# Reading a nanobody interface on an Alba-like protein

We start with a 123-residue nanobody that lies across a largely helical face of its target, holding on mainly through CDR2 and CDR3. The target is a DNA/RNA-binding protein Alba-like domain-containing protein from candidate division MSBL1, possibly just one domain of it. Every structure and outcome here is a computed prediction, untested by experiment.

The target: MEEIRIGEKSKGEYISAVLWAFRNSHDSVVVAGLGTRISKSFDIVGEVVETLDNVEKKNSETFEKEGVPGIRITLSKREVEK

The starting nanobody: QVQLQESGGGLVQAGGSLRLTCALSERISGNYVMGWFRQPPGKEREFVASLLWKYGAAHYTDSVKGRFTISRDNAENTLYLQMNSLKTEDTAVYYCAAVRARYFLDSDDWDYWGQGTQVTVSS

In silico complex, binder last:
């Protein structure tokens, strides 16, 4: 499972990284944002799901690193089921 | 239908620079991933760089990272590849390509391709 940790790069750069992680045969990608990067993490996830018609948000989990709150948002390729 | 036309190829000495241009026949109205690929002599076509058009966000293959820069001019409807510190192994036919971002995961082949422009790097 690939994890992309959100930092100072542009929103577009992270969106591109997520797209390429899925293209490089990853079935799931985690977008992780710490502290002030939590809202940016949700913005990136929203754009990825809007851009790709076969990727969905599976869950989001809060965490804490050295006293700072964060979010881990899991995206997965959608499976076709009957 | 979008047509792509590359230009700017040529002969250059190692260590030199070259700028490739890809002209798009019409304005992109959707969300696209644009890219540069190359085919070295006797080898398979390989990925060089991509640009998520909406954001201008670039992605590079490791061998060109730090030497090549992909960019766009939205007003001129043009994609660029600035190639610096050229090496003889950069010798190839360079292709411009595009795929709708929606289908980025669905196909290994992109929707639109240019005719290619030859880049030859001499030692």

We number each chain sequentially, without an antibody scheme. In the binder's CDR2, Lys54 forms a salt bridge with target Glu47, Tyr55 hydrogen-bonds to the same glutamate, and Leu52 rests on target Ile15. Binder Phe47, Ser50, His59 and Phe104 gather around target Trp20, while CDR3 also reaches target Leu19, Phe22, Arg23 and the loop from Leu52 to Asn54.

Each mutant is made from, and compared with, the best design so far, which we call the reference.

## 1. N31D

So, N31D versus the reference: the mutant is predicted to bind more weakly. Binder Asn31, in CDR1, only grazes target Thr51, and aspartate makes no lasting contact. So small a difference does little to explain the loss.

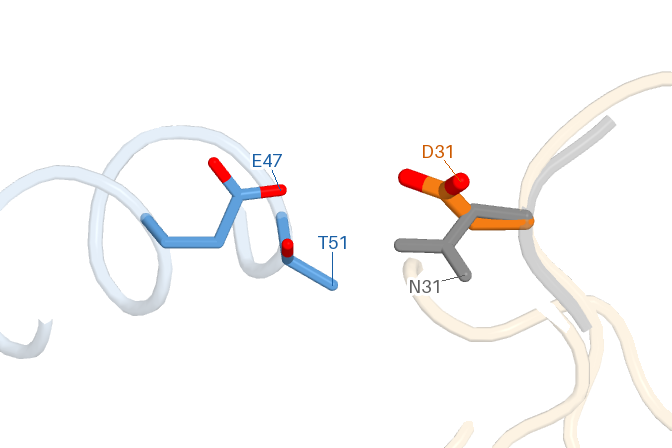
N31D near target Glu47 and Thr51, with the old side chain gray, the new one orange and target residues blue. Only one of the repeated predictions is pictured each time, with dashes for its possible hydrogen bonds; only those that persist from model to model count as bonds in the text.

## 2. A57E and F104Y

For A57E with F104Y, the model expects binding to fall. Binder Glu57 brings negative charge close to target Glu13. In CDR3, Phe104 lies against target Leu19, Trp20 and Arg23, whereas Tyr104 finds no stable partner. Either substitution could be responsible.

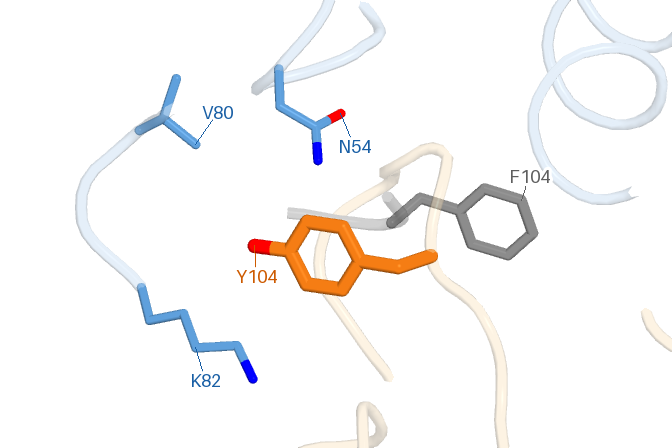
F104Y, with the old binder laid onto the new pose, near target Asn54, Val80 and Lys82.

## 3. A101M

The A101M mutant should bind the target more avidly than the reference, according to the model. In CDR3, Ala101 scarcely reaches target Thr51 and Leu52. Methionine settles against both, and against target Leu19 too, so its long, flexible side chain probably fills a largely nonpolar gap. We carry A101M forward.

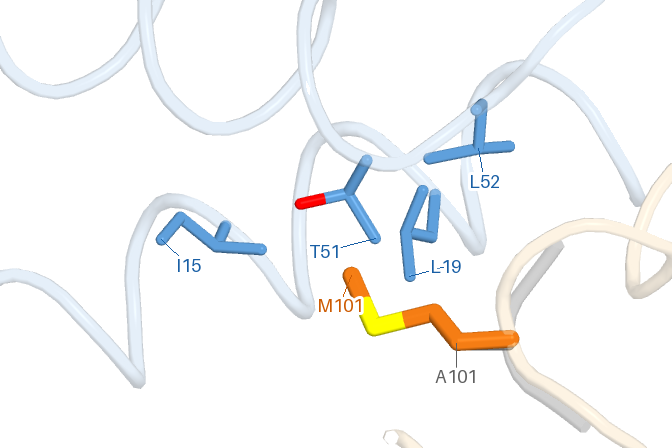
A101M among target Ile15, Leu19, Thr51 and Leu52.

## 4. R102Y

The R102Y mutant's predicted grip is far looser than before. Binder Arg102, in CDR3, forms a salt bridge with target Asp53. Tyr102 instead touches target Asn54 and makes a backbone hydrogen bond there, which apparently cannot replace the charge pair.

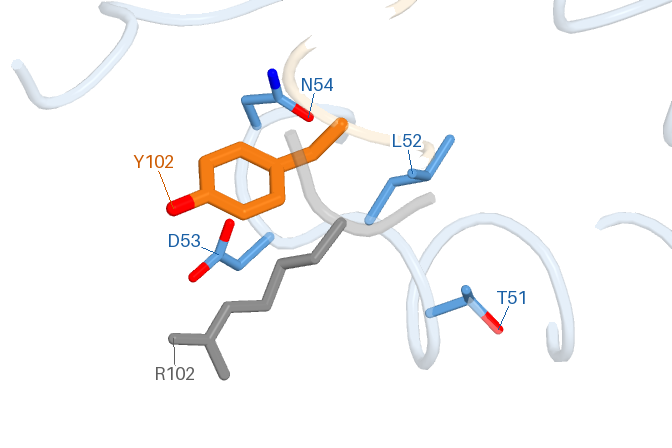
R102Y beside target Thr51, Leu52, Asp53 and Asn54.

## 5. Y55K

Once Y55K is in the sequence, affinity is expected to be lower. Binder Lys55 still touches target Gly12 and Ile15, and replaces tyrosine's hydrogen bond to target Glu47 with a salt bridge. But binder Lys54 loses its own bridge, and the new charge sits near target Lys11. We seem to have traded one bridge for another and added repulsion.

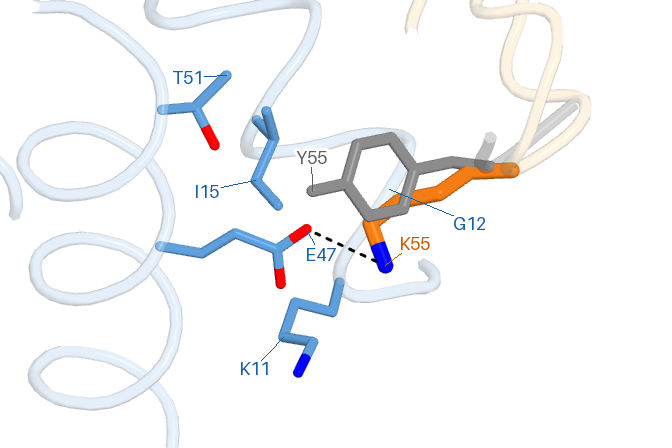
Y55K with target Lys11, Gly12, Ile15 and Glu47.

## 6. Y55F

If Y55F goes ahead, the reference is predicted to remain the better binder. The ring still lies on target Gly12, Ile15 and Glu47, but without the hydroxyl it has no hydrogen bond to Glu47. That bond probably matters, although contacts also shift in CDR3.

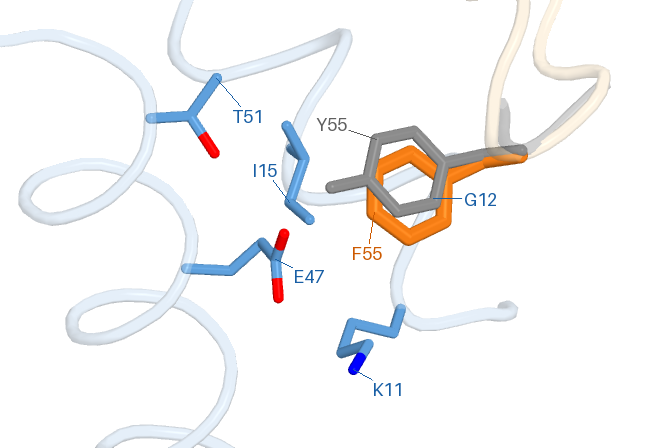
Y55F with target Gly12, Ile15 and Glu47.

## 7. H59L and F104Y

So, H59L with F104Y versus the reference: modelled binding is far weaker. Binder Leu59 keeps histidine's contact with target Trp20 and adds target Ser16. Binder Tyr104, however, loses both Trp20 and the backbone hydrogen bond to target Arg23, and binder Ser50 no longer bonds to Trp20. We cannot divide the blame between the substitutions.

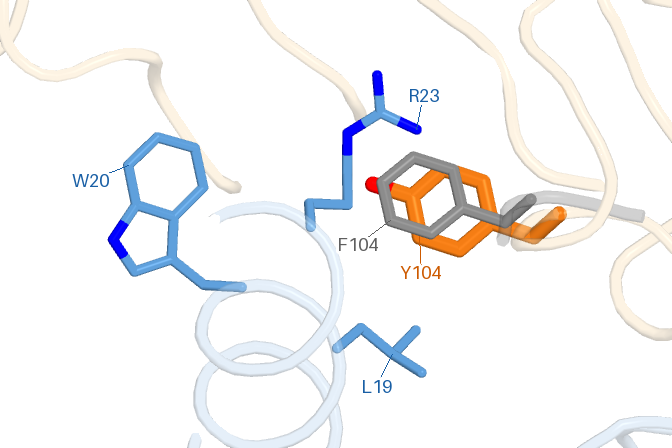
F104Y beside target Leu19, Trp20 and Arg23.

## 8. L105Y and D109N

For L105Y with D109N, both in CDR3, the model expects binding to drop. Tyr105 retains leucine's contacts with target Phe22, Arg23, Leu52 and Lys77, reaches target Val55 and hydrogen-bonds to target Asn54. Binder residue 109 has no steady contact before or after. The added contacts leave the decline unexplained.

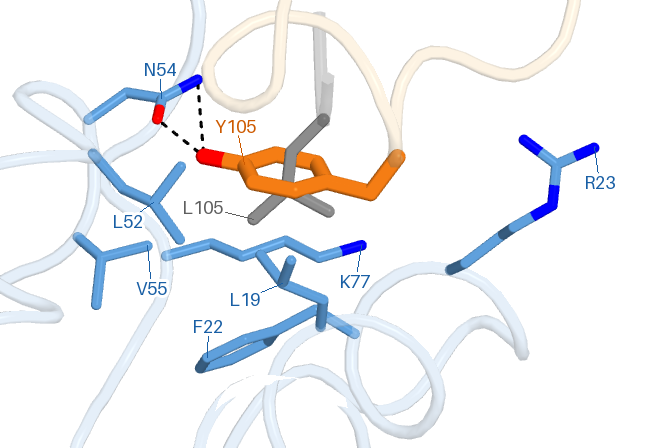
L105Y among target Phe22, Arg23, Leu52, Asn54, Val55 and Lys77.

## 9. V33L and Y55F

The mutant with V33L and Y55F is expected to bind less avidly than the reference. In CDR1, Val33 has no lasting target contact, and leucine merely brushes target Trp20. Binder Phe55 again lacks the hydrogen bond to target Glu47, and V33L does not rescue it.

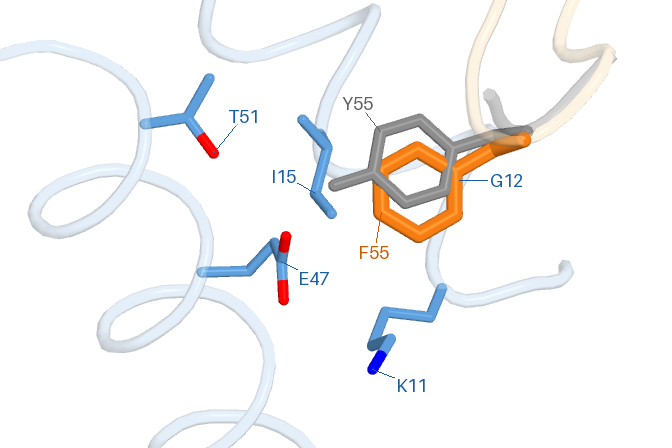
Y55F near target Lys11, Gly12, Ile15 and Glu47.

## 10. A57W

The A57W mutant's computed grip is far looser than before. Binder Ala57 sits against Gly12 and Glu13 on a target helix, where tryptophan may simply not fit. The model cannot place this mutant reliably, so we have no new contacts to check that against.

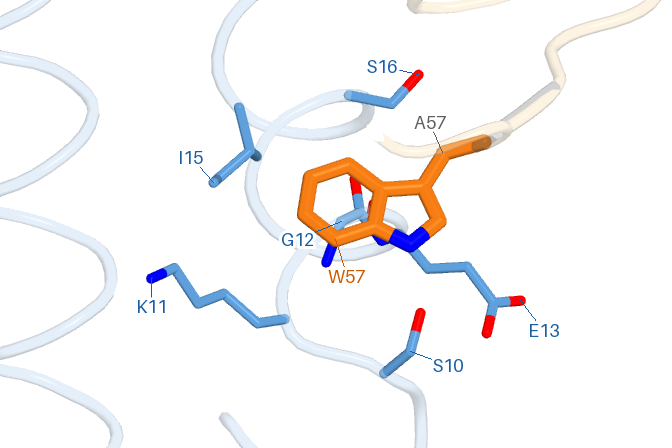
A57W laid onto the earlier design's pose, near target Gly12, Glu13 and Ser16.

## 11. F104A

Once F104A is in, predicted affinity is lower. Binder Phe104 covers target Leu19, Trp20 and Arg23, while alanine only skims target Leu19, Arg23 and Leu52, and the backbone hydrogen bond to Arg23 goes. Removing the ring probably leaves this patch underfilled.

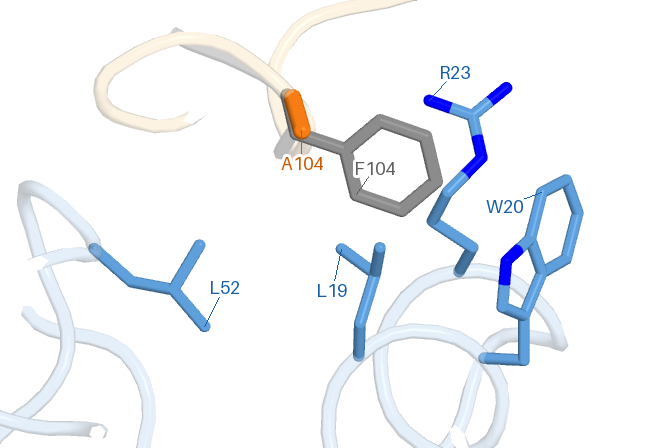
F104A with target Leu19, Trp20, Arg23 and Leu52.

## 12. F104W

If we make F104W, the reference is expected to stay the stronger binder. Tryptophan keeps phenylalanine's contacts, but binder Phe47 loses its contact with target Trp20, Ser50 its hydrogen bond there, and binder Leu52 leaves target Ile15. The larger ring may be accommodated at the expense of the surrounding interface.

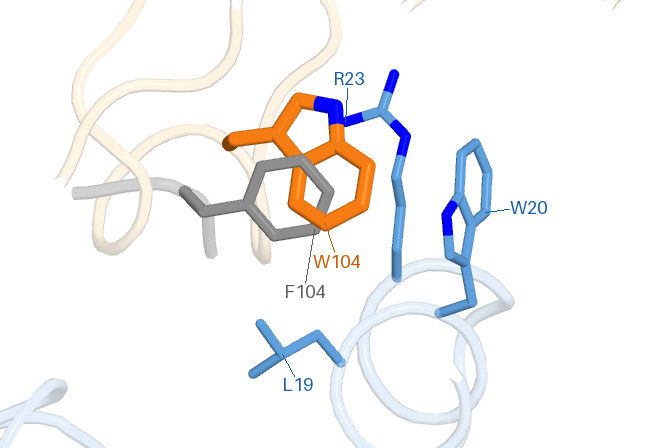
F104W against target Leu19, Trp20 and Arg23.

## 13. L52E and F104Y

So, L52E with F104Y versus the reference: predicted binding is far weaker, and no trustworthy pose emerges. Binder Leu52 ordinarily lies on target Ile15, Ser16 and Leu19, a mostly hydrophobic surface where burying a carboxylate should be costly. F104Y, which adds a hydroxyl to the ring beside target Trp20, may contribute too.

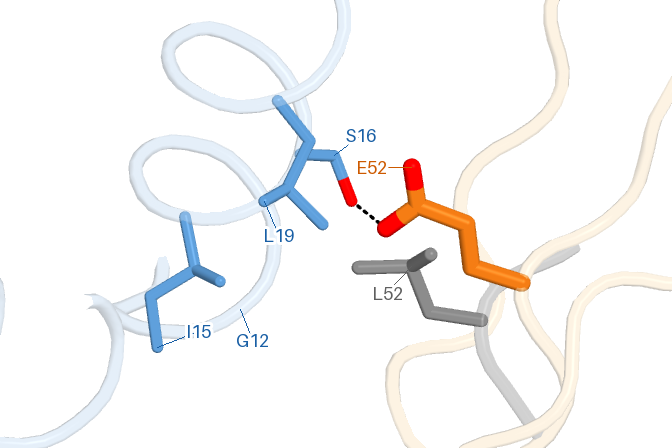
L52E with target Gly12, Ile15, Ser16 and Leu19.

## 14. Y55D

For Y55D, the model expects binding to fall sharply. Binder Asp55 hardly reaches target Gly12 and gives up tyrosine's contacts with target Ile15 and Glu47. Both the ring and its hydrogen bond are gone, and Glu47 may repel the new negative charge.

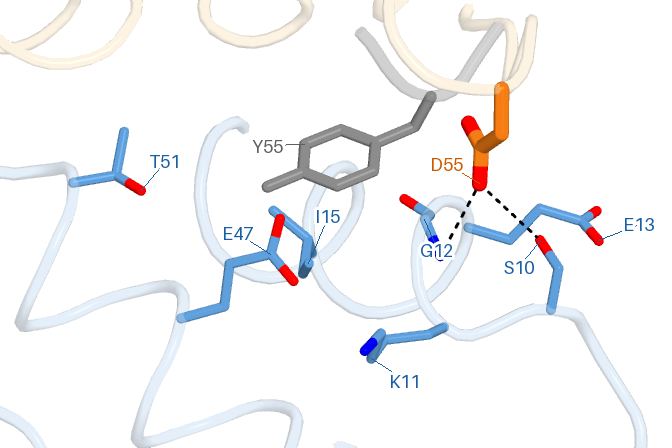
Y55D near target Gly12, Ile15 and Glu47.

## 15. M101H

By prediction, the M101H mutant should bind far less avidly than the reference. Binder His101 keeps target Thr51 but loses methionine's contacts with target Leu19 and Leu52. A rigid, polar ring seems poorly suited to those leucines.

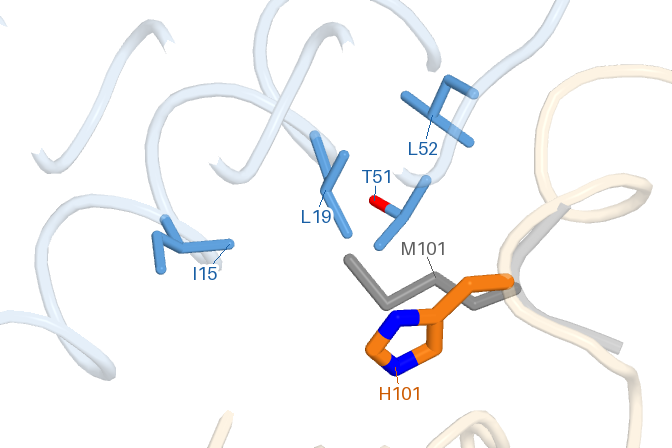
M101H among target Ile15, Leu19, Thr51 and Leu52.

## 16. L105I and S107D

With L105I and S107D, the modelled grip is tighter than before. Binder Ile105 keeps target Phe22, Leu52 and Lys77, trades target Arg23 for Leu19, and gains a backbone hydrogen bond to Lys77. Binder Asp107 forms a salt bridge with Arg23, replacing serine's backbone hydrogen bond, and binder Asp106 now pairs with Lys77. Better charge matching plausibly helps, but neither substitution is tested alone. We keep both.

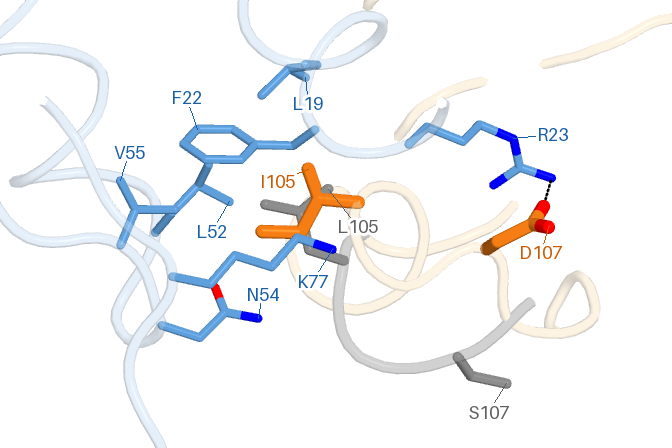
L105I and S107D with target Leu19, Phe22, Arg23, Leu52 and Lys77.

## The design we arrive at

The best design carries A101M, L105I and S107D, and is predicted to bind far better than the starting nanobody.

Its sequence: QVQLQESGGGLVQAGGSLRLTCALSERISGNYVMGWFRQPPGKEREFVASLLWKYGAAHYTDSVKGRFTISRDNAENTLYLQMNSLKTEDTAVYYCAAVRMRYFIDDDDWDYWGQGTQVTVSS

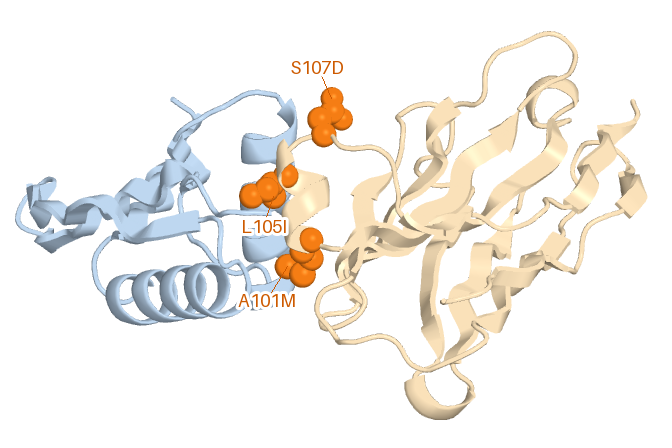
The whole final complex, target pale blue and binder pale orange, with A101M, L105I and S107D as orange spheres.

What does this target want? At the center, the predictions favor closely fitted hydrophobic side chains around target Leu19: binder Leu52, Met101 and Phe104. Methionine outperforms both alanine and histidine at 101. At 104, beside target Trp20, phenylalanine beats both the smaller alanine and the larger tryptophan.

Around that center, they favor matched polar partners: binder Lys54 and Tyr55, with its ring and hydroxyl, for target Glu47, and binder Arg102 for target Asp53. Binder Ile105 and Asp107 are favored as a pair, in a design where binder Asp106 and Asp107 meet target Lys77 and Arg23.

The predictions argue against tryptophan's bulk at binder position 57, a charged replacement for Tyr55, and exchanging Arg102 for tyrosine. Glutamate at 52 or 57 and tyrosine at 104 or 105 also look unfavorable in the binder, though we see them only alongside other substitutions.